The target is aspartate racemase from Enterobacterales.

Target sequence: MNDACVRPEWVGVIATQGTLEAGWYQHRLAQQDIEVVVPTEEELTQWFVPGCYAVKRGALKEGGEWLSLQANALFARGAQKLVLACTEVPVALEAVNAPFRHLTFDPAQALAERCSQLWQITR

Starting antibody Fv, numbered sequentially along each chain: VH: QVQLVESGGGLVKPGGSLRLSCAASGFTLTYLITNWVRQAPGKGLEWVGRIMPKIGSYTTDHAAPVKGRFAISRDDSENTLYLQMNSLKTEDTAVYYCTTLAVEDDDGGSEIGFVWGQGTMVTVSS VL: DIQMTQSPSSLSASVGDRVTITCRAGQSIRTPVNWYQQKPGKAPKLLIYANDDLRSGVPSRFSGSGSGTDFTLTISSLQREDFATYYCQQHHNGMSFGGGTKVEIK

Predicted complex (target, then binder):
């Protein structure tokens, strides 16, 4: 038997509603046998969008608070790692020194490096 | 060491009130959604309610059996969560736990998951 | 409010037995579940995060799997310290728990 069942199987994706509706990340990750957890429409409207606007205004700590709330909701629903598909998110999470930052990944680099590096990262 | 400690439980008569506390140490509650969960003697786990962090305006939600009677609050400066219980009934008798998602460091690295306190017993009896 | 139906509600087993516990969600969920162990007089202890992520100190004889409506916790070779009550937990929409499975000595 192969050992595929010991790999992390659940990844949260933080992205715009349009990106999530288009399904690019879900499709690409499914090709690697990775299940995806995404924000709800309510979370996108109430937390993600205000978070991104705060970052664009230069209010990095406010943005980090909103985006930490979004990230924690995905973890609570079972995400093991997060793909941050919006450039505002890493900056905001750094501003609040979010304790889960080591579980977050840049989608362009992760996808270019063949997602296998996501599975090689141990706790 | 990441830890949650509940306190304030005790014996109270039906119709009475009691306030529970949950103190966090080793991590901050400031950005976290936090929950109360209870367990009646010999029964399973039952969600009681949650409170949003400051950015979420401290809004709360409660399970139907306690809605209107219980109120959740927090004091971020004391890193403490509260459960105010009013109009207590005998069916509210339970161990009350607080729980939240936190990152723990250990010898094998950082882990994310739900941290639980040890619970505080509330007995509602004549 | 997603109802989690856990089965069996209790079982008797001997040391060395393989034990399987199931949770069924009342509707399909697109998230994994957590598994807890609880011994009498103690708080629930998180065993498995997100179906298959064993917490530090949890023996490899514990495993979990599932998706959609059906989720499973397996203990491959039961040990004396494993006699406890086990709960599944979902957080797809709100937080709710299965009714528990008490594992007792045969």
């Amino acid at each position: 038997m192969n050992d595929a069942c010991v790999r992390p199987e659940w990844v949260g994706v933080i992205a715009t509603q349009g990106t999530l509706e288009a399904g690019w990340y879900q499709h690409r990750l499914a090709q690697q046998d990775i299940e995806v957890v995404v924000p709800t429409e309510e979370e996108l409207t109430q937390w993600f969008v205000p978070g991104c606007y705060a970052v664009k205004r230069g209010a990095l700590k406010e943005g980090g608070e909103w985006l930490s709330l979004q990230a924690n909701a995905l973890f609570a629903r079972g995400a093991q790692k997060l793909v941050l598909a919006c450039t505002e998110v890493p900056v905001a999470l750094e501003a609040v020194n979010a304790p889960f930052r080591h579980l977050t990944f840049d989608p362009a680099q992760a996808l270019a490096e063949r997602c296998s590096q996501l599975w090689q990262i141990t706790r | 060491q990441v830890q949650l400690v509940e306190s304030g439980g005790g014996l109270v008569k039906p119709g009475g009130s009691l306030r529970l506390s949950c103190a966090a140490s080793g991590f901050t509650l400031t950005y976290l959604i936090t929950n109360w969960v209870r367990q009646a003697p010999g029964k399973g786990l039952e969600w009681v309610g949650r409170i949003m962090p400051k950015i979420g305006s401290y809004t709360t939600d409660h399970a139907a059996p306690v809605k209107g009677r219980f109120a959740i609050s927090r004091d971020d400066s004391e890193n403490t969560l509260y459960l105010q219980m009013n109009s207590l009934k005998t069916e509210d008798t339970a161990v009350y736990y607080c729980t939240t998602l936190a990152v723990e460091d250990d010898d094998g690295g950082s882990e994310i998951g739900f941290v639980w306190g040890q619970g505080t017993m509330v007995t509602v009896s004549s | 409010d997603i109802q989690m139906t856990q089965s069996p509600s209790s079982l008797s087993a001997s040391v060395g037995d393989r034990v399987t516990i199931t949770c069924r969600a009342g509707q399909s969920i697109r998230t994994p579940v957590n598994w807890y162990q609880q011994k009498p007089g103690k708080a629930p202890k998180l065993l498995i995060y997100a179906n298959d992520d064993l917490r530090s100190g949890v023996p490899s004889r514990f495993s979990g799997s599932g998706s959609g409506t059906d989720f499973t916790l397996t203990i491959s070779s039961l040990q004396r310290e494993d006699f406890a009550t086990y709960y599944c937990q979902q957080h797809h929409n709100g937080m709710s728990f299965g009714g528990g499975t008490k594992v007792e000595i045969k």

All structures and outcomes described here are a model's predictions, and none was measured.

## Round 1: VH 52, 101, 105 and VL 92

Here leucine in place of VH Met52, histidine in place of VH Leu101, glutamate in place of VH Asp105 and asparagine in place of VL His92 raised predicted binding. This became the working design.

VH Leu101, in CDR-H3, had packed against the target's Asn72, Phe75 and Ala76. Histidine gave up Ala76 but hydrogen-bonded to Asn72, which leucine's side chain cannot do. VH Leu52 kept the target's Trp47 and lost Leu69, while the other new residues only grazed the surface. The hydrogen bond may have helped, though no mutation was tested alone.

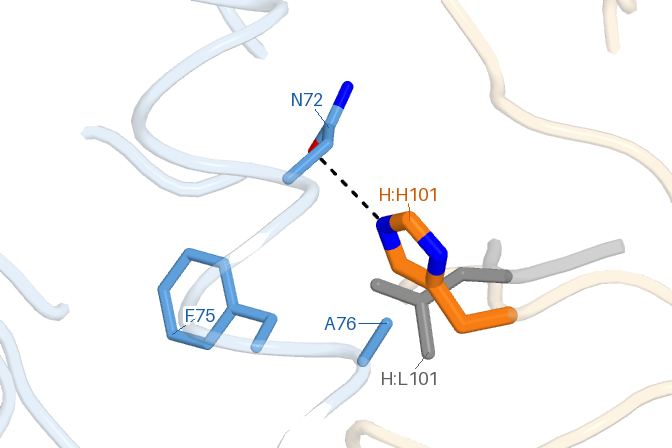
Histidine in place of VH Leu101 near Asn72, Phe75 and Ala76, with the old side chain gray, the new orange and target residues blue. These views use one predicted model apiece and draw its polar contacts as dashes; the discussion ignores those that don't recur across predictions.

## Round 2: VL 30, 32 and 92

Engineered into the working design, glutamate in place of VL Arg30, isoleucine in place of VL Pro32 and phenylalanine in place of VL Asn92 greatly loosened predicted binding.

The model could not place this variant reliably. Of the original residues, only VL Pro32 had packed firmly, against the target's Trp10 and Gly78. Proline restricts the backbone, so losing it may have unsettled CDR-L1.

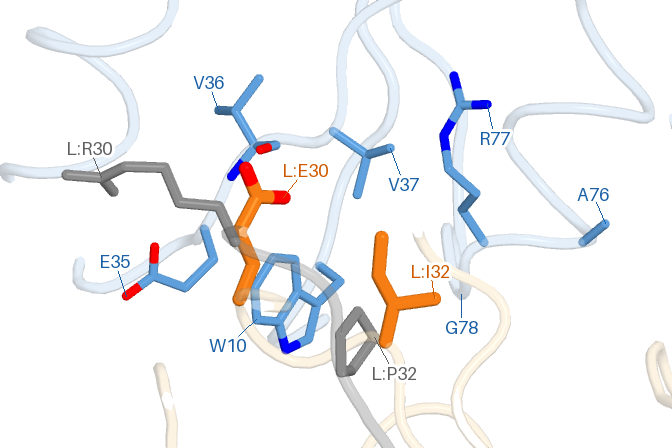
VL Glu30 and Ile32 overlaid on the earlier pose, near the target's Trp10, Val36 and Gly78.

## Round 3: VH 55 and VL 30, 91

The next variant carried tyrosine in place of VH Ile55, isoleucine in place of VL Arg30 and glutamine in place of VL His91. It was predicted to bind far more weakly.

No dependable pose emerged. VH Ile55 had nestled against the target's Glu65, Trp66 and Leu69, and VL His91 against Ala76 and Arg77, so both chains had a foothold altered.

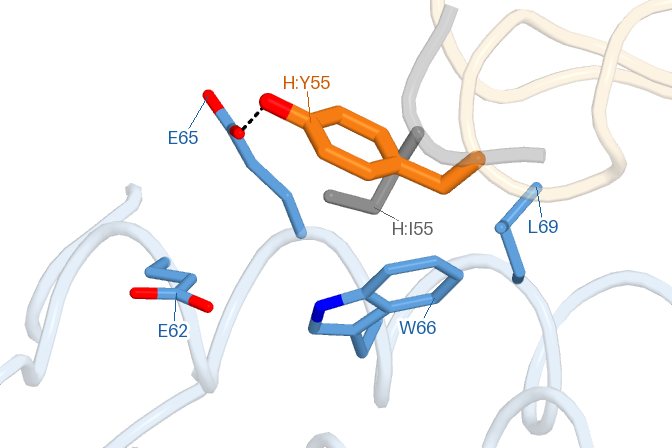
Tyrosine in place of VH Ile55, beside the target's Glu65, Trp66 and Leu69.

## Round 4: VH 31, 55 and VL 31, 91

Once arginine in place of VH Tyr31, leucine in place of VH Ile55, lysine in place of VL Thr31 and phenylalanine in place of VL His91 were introduced, the antibody became a far weaker predicted binder.

Its placement was uncertain. Arginine might have seemed a natural partner for the target's Glu65, where VH Tyr31 had rested, but the lysine brought positive charge to a position touching the target's Arg77.

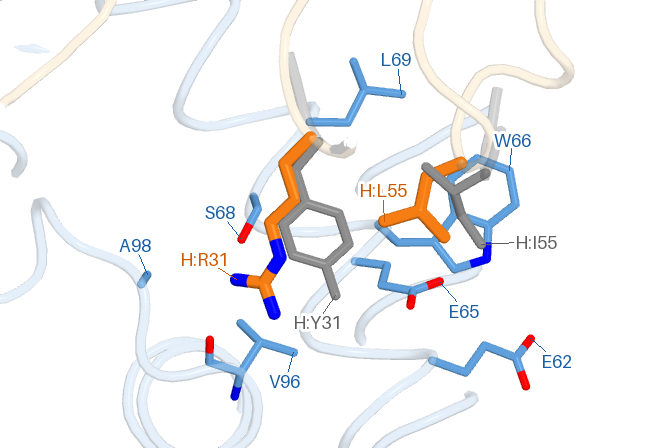
VH Arg31 and Leu55 overlaid on the earlier pose, near the target's Glu65, Trp66 and Leu69.

## Round 5: VH 32 and VL 31, 55

Here valine in place of VH Leu32, proline in place of VL Thr31 and lysine in place of VL Arg55 sharply lowered predicted binding.

VL Pro31 lost threonine's packing on the target's Arg77 and merely brushed Trp10. The other two positions had little contact before or after. VL His91 gained a hydrogen bond to the target's Ala76 backbone, apparently too little compensation.

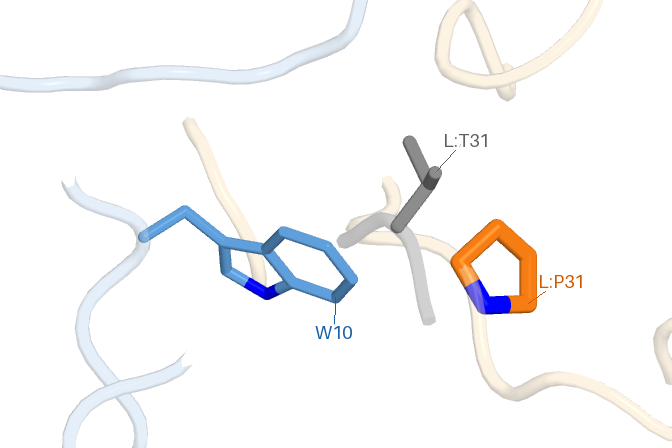
Proline in place of VL Thr31 near the target's Trp10, with the old binder overlaid on the new pose.

## Round 6: VH 31 and VL 91

Added to the working design, glutamate in place of VH Tyr31 and asparagine in place of VL His91 tightened predicted binding. Both were carried forward.

VH Glu31 kept the packing on the target's Glu65 and the backbone hydrogen bond to Asn72, and added Ser68. Yet it put two negative charges close together, and VL Asn91 touched the target's Ala76 and Arg77 more lightly than histidine had. The contacts do not readily explain the gain.

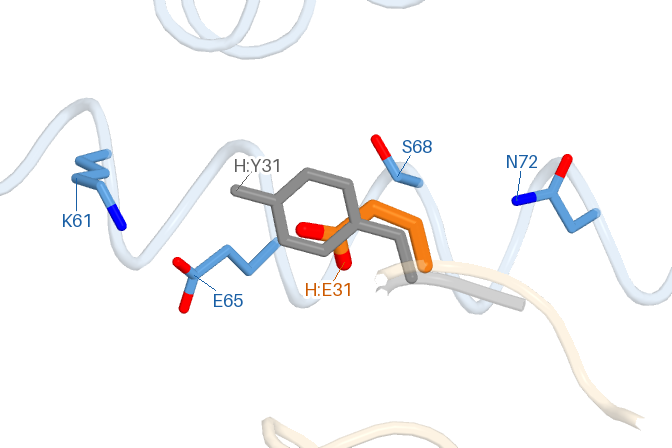
Glutamate in place of VH Tyr31, near the target's Lys61, Glu65, Ser68 and Asn72.

## Round 7: VH 53, 105 and VL 52

This round tested arginine in place of VH Pro53, tyrosine in place of VH Glu105 and arginine in place of VL Asp52. Predicted binding was far weaker.

Reversing VL Asp52's charge could have relieved repulsion from the target's Glu9, but no trustworthy pose resulted. VH Pro53 had packed on the target's Leu69, plausibly a poor neighbor for a long, charged arginine.

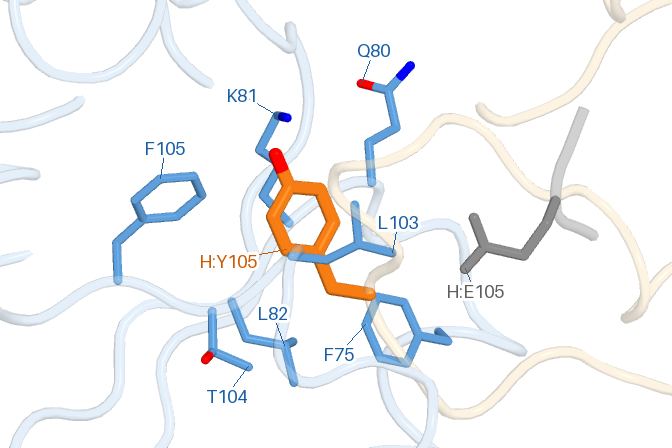
VH Tyr105 overlaid on the earlier pose, near the target's Phe75, Gln80 and Leu103.

## Round 8: VH 52, 53 and VL 53, 92

With phenylalanine in place of VH Leu52, leucine in place of VH Pro53, asparagine in place of VL Asp53 and proline in place of VL Asn92, the antibody became a much weaker predicted binder.

The pose shifted. VH Phe52 reached the target's Leu69 and VL Pro92 made a backbone hydrogen bond to Arg77, but VH Leu53 left Leu69 and VL Asn53 lost the hydrogen bond to Gln80. VH Ile112 and VL Tyr49 also lost their holds on the target's Phe75.

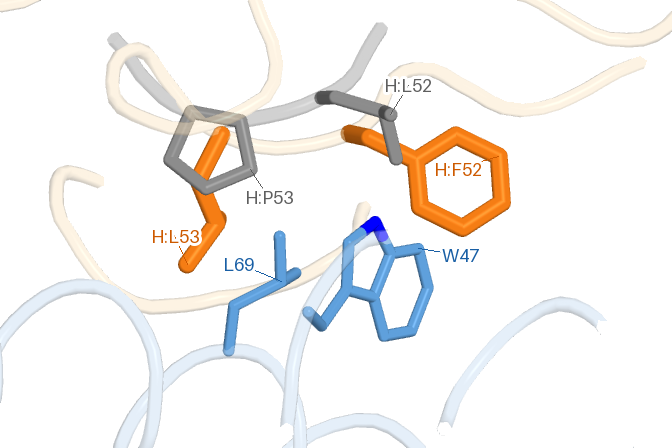
VH Phe52 and Leu53, with the target's Trp47 and Leu69.

## Round 9: VH 32, 55 and VL 31

Here tyrosine in place of VH Leu32, methionine in place of VH Ile55 and alanine in place of VL Thr31 cut predicted binding steeply.

VH Tyr32 packed more closely on the target's Asn72, but VH Met55 lost Leu69 and the small VL Ala31 scarcely reached Arg77. VL Asp53's hydrogen bond to the target's Gln80 also disappeared. These losses may have added up.

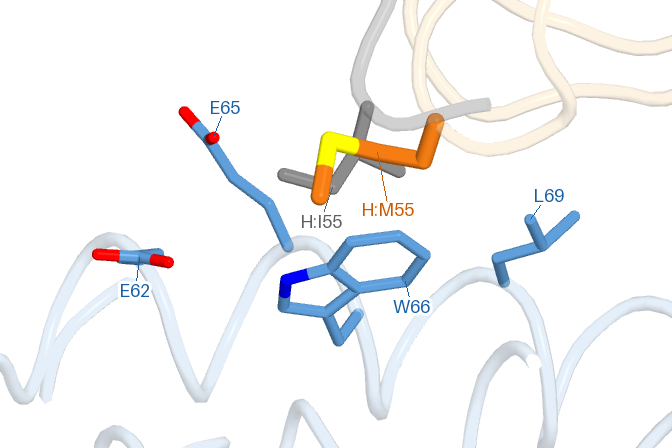
Methionine in place of VH Ile55, near the target's Glu65, Trp66 and Leu69.

## Round 10: VH 33, 53 and VL 49

Built into the working design, leucine in place of VH Ile33, tyrosine in place of VH Pro53 and phenylalanine in place of VL Tyr49 greatly loosened predicted binding.

The framework residue VL Tyr49 had hydrogen-bonded to the backbone of the target's Phe75 and Ala79. Phenylalanine, lacking the hydroxyl, still packed on Gly78 and Gln80 but lost those bonds. VH Leu33 added the target's Asn72, while VH Tyr53 lost Leu69. Either loss could have been costly.

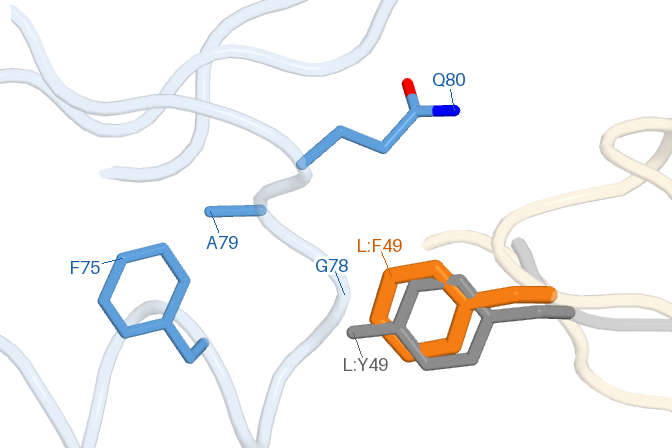
Phenylalanine in place of VL Tyr49, beside the target's Phe75, Gly78, Ala79 and Gln80.

## Round 11: VH 32, 33 and VL 30, 51

Next came phenylalanine in place of VH Leu32, valine in place of VH Ile33, proline in place of VL Arg30 and isoleucine in place of VL Asn51. This variant was expected to bind far more weakly.

No convincing pose was found. Only VH Ile33 had packed substantially, on the target's Leu69 and Ala73. Shortening it may have mattered, as may altered loop shapes.

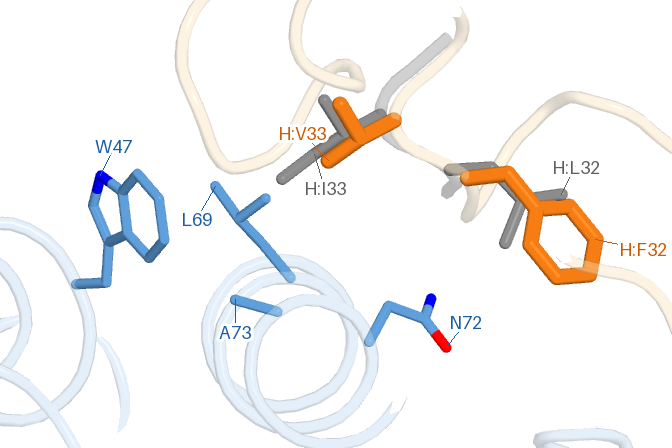
VH Phe32 and Val33 overlaid on the earlier pose, near the target's Leu69, Asn72 and Ala73.

## Round 12: VH 31, 114 and VL 31, 91

Once tyrosine went in place of VH Glu31, VL Thr31 and VL Asn91, and asparagine in place of VH Phe114, the antibody was predicted to bind about as tightly as before. The working design stayed unchanged.

VH Tyr31 removed the like-charge pairing with the target's Glu65. VL Tyr31 kept the target's Arg77, added Trp10 and Val37, and hydrogen-bonded to Val38's backbone. VH Asn114 left the target's Ala76, while VL Tyr91 packed on it. Gains and losses may have canceled.

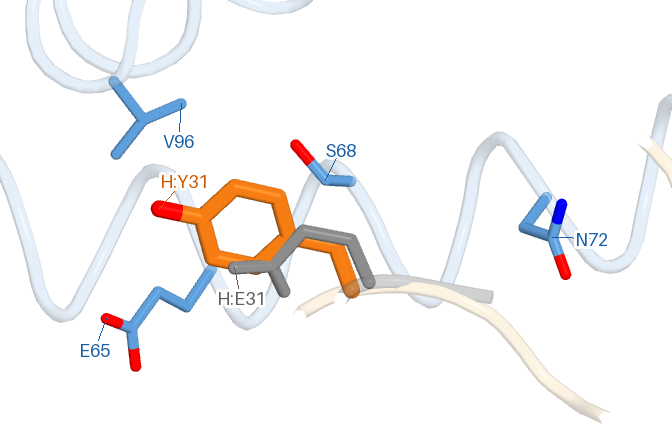
Tyrosine in place of VH Glu31, near the target's Glu65, Ser68 and Val96.

## Round 13: VH 32, 101, 112 and VL 32

Here serine in place of VH Leu32, tryptophan in place of VH His101, leucine in place of VH Ile112 and leucine in place of VL Pro32 severely lowered predicted binding.

The pose became unreliable. VH His101 had by then been just grazing the target's Phe75 and Ala76, with VH Ile112 packed on Phe75 and Leu103. Tryptophan could have crowded this patch, though losing VL Pro32 was another suspect.

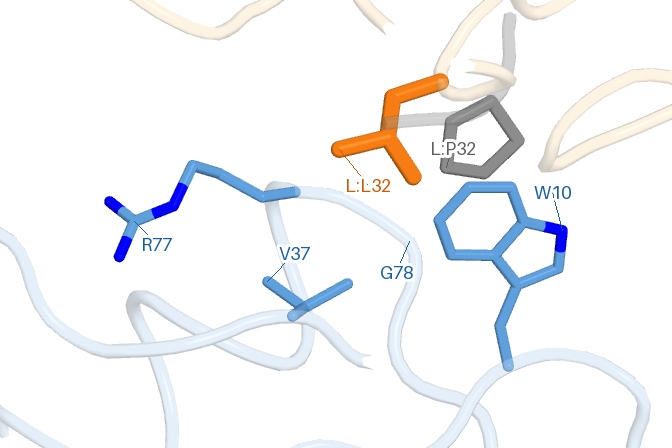
VL Leu32 overlaid on the earlier pose, near the target's Trp10, Arg77 and Gly78.

## Round 14: VH 55 and VL 30

Engineered into the working design, histidine in place of VH Ile55 and phenylalanine in place of VL Arg30 greatly loosened predicted binding.

The antibody docked differently. VH His55 left the target's Glu65, Trp66 and Leu69 for Gln80, and VL Phe30 settled against a new patch around the target's Leu20, Val38 and Leu44. Extensive packing by one residue did not mean a better complex.

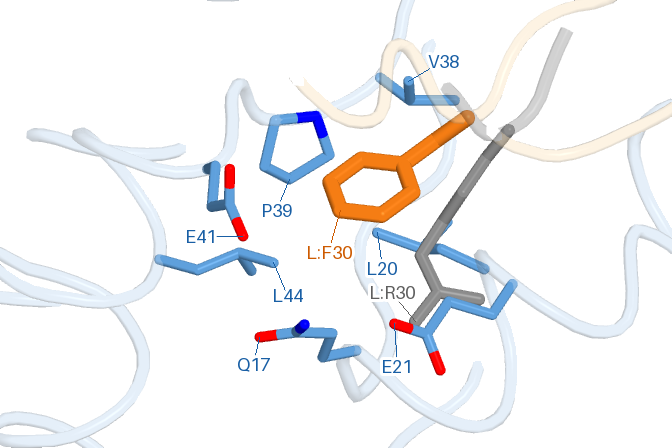
Phenylalanine in place of VL Arg30 near the target's Leu20, Val38 and Leu44, with the old binder overlaid on the new pose.

## Round 15: VH 56, 104 and 114

This variant had alanine in place of VH Gly56, isoleucine in place of VH Glu104 and tryptophan in place of VH Phe114. It was predicted to bind more strongly and became the working design.

VH Trp114 kept phenylalanine's contact with the target's Ala76, perhaps covering it better with a larger ring. VH Ala56 brushed the target's Trp66 as well as Leu69, which VH Ile55 released. VH 104 made no lasting contact either way, and the source of the gain remained unclear.

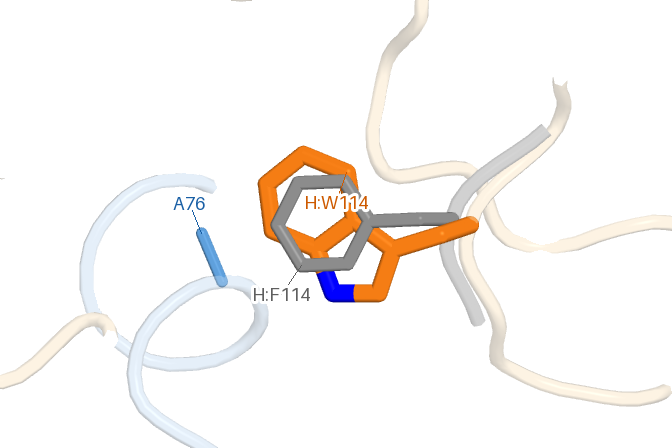
Tryptophan in place of VH Phe114, beside the target's Ala76.

## Round 16: VH 55 and VL 52

With valine in place of VH Ile55 and serine in place of VL Asp52, predicted binding was about the same. Neither mutation was kept.

Valine preserved the packing on the target's Glu65 and Trp66, perhaps because it branches next to the backbone as isoleucine does. VL Ser52 added a hydrogen bond to the target's Glu9 without evident net benefit.

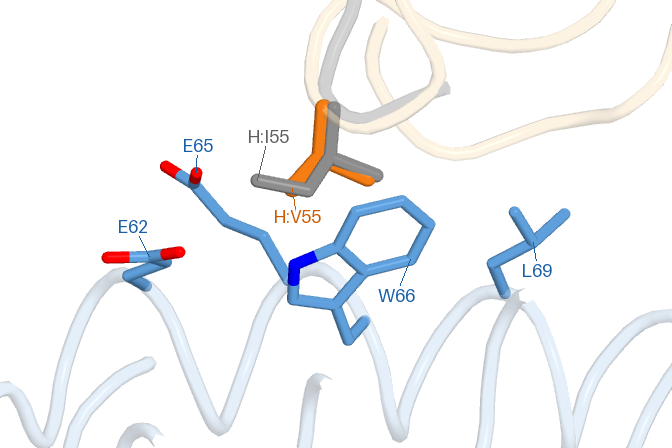
Valine in place of VH Ile55, near the target's Glu65 and Trp66.

## Round 17: VL 32 and 52

Here tyrosine in place of VL Pro32 and glutamine in place of VL Asp52 lowered predicted binding.

VL Tyr32 kept the target's Trp10 and traded Gly78 for Val37 and Arg77, while VL Gln52 only skimmed Pro8. The larger ring may have displaced its neighbors: VL Thr31 lost the target's Arg77, VH Trp114 lost Ala76, and VL Tyr49 lost its hydrogen bond to Ala79.

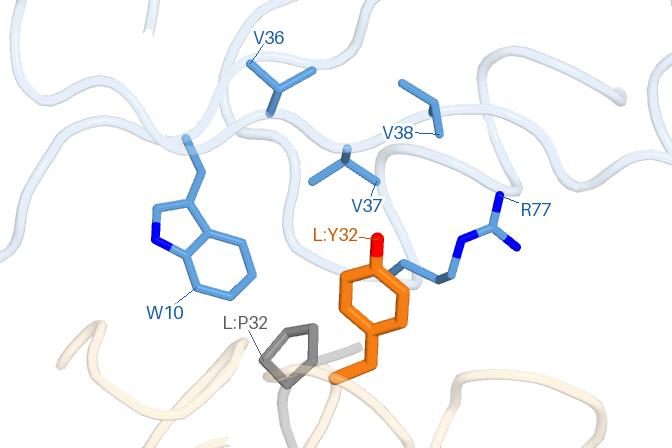
Tyrosine in place of VL Pro32 near the target's Trp10, Val37 and Arg77, with the old binder overlaid on the new pose.

## What this target wants

The best design came from round 15 and combined the mutations of rounds 1, 6 and 15. It had a confidently modeled interface and was predicted to bind far better than the start.

Final sequence: VH: QVQLVESGGGLVKPGGSLRLSCAASGFTLTELITNWVRQAPGKGLEWVGRILPKIASYTTDHAAPVKGRFAISRDDSENTLYLQMNSLKTEDTAVYYCTTHAVIEDDGGSEIGWVWGQGTMVTVSS VL: DIQMTQSPSSLSASVGDRVTITCRAGQSIRTPVNWYQQKPGKAPKLLIYANDDLRSGVPSRFSGSGSGTDFTLTISSLQREDFATYYCQQNNNGMSFGGGTKVEIK

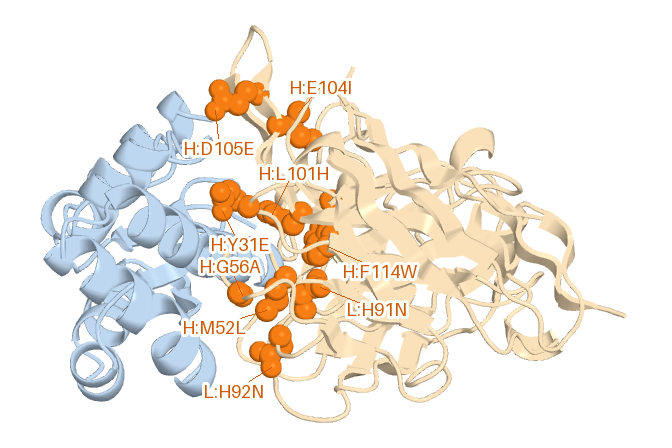
The final complex, with the target pale blue, the binder pale orange and side chains that differ from the start as orange spheres.

The predictions favor compact nonpolar side chains against the target's Trp47, Trp66, Leu69 and Ala73: VH Ile33, Leu52, Pro53 and isoleucine or valine at VH 55. In CDR-H3, they favor VH Val103 and Ile112 against the target's Phe100, Leu103 and Phe75, and VH Trp114 over Ala76.

Polar anchors completed the modeled interface. VH His101 and VL Tyr49 hydrogen-bonded to the target's backbone at Phe75, with the tyrosine also reaching Ala79. VH Ser110 bonded to the target's His102, and VL Asp53 to Gln80 while forming a salt bridge with Arg123. VL Thr31 and Asn91 rested on the target's Arg77, and VL Pro32 on Trp10 and Gly78.

The predictions argue against replacing VH Pro53 or VL Pro32, removing VL Tyr49's hydroxyl, or putting larger residues at VH 55. Every variant altering VH Leu32 or VL Arg30 also fared badly, despite their slight contacts. Because mutations always came in groups, these are inferred preferences, and they favor preserving the existing anchors over simply adding contacts.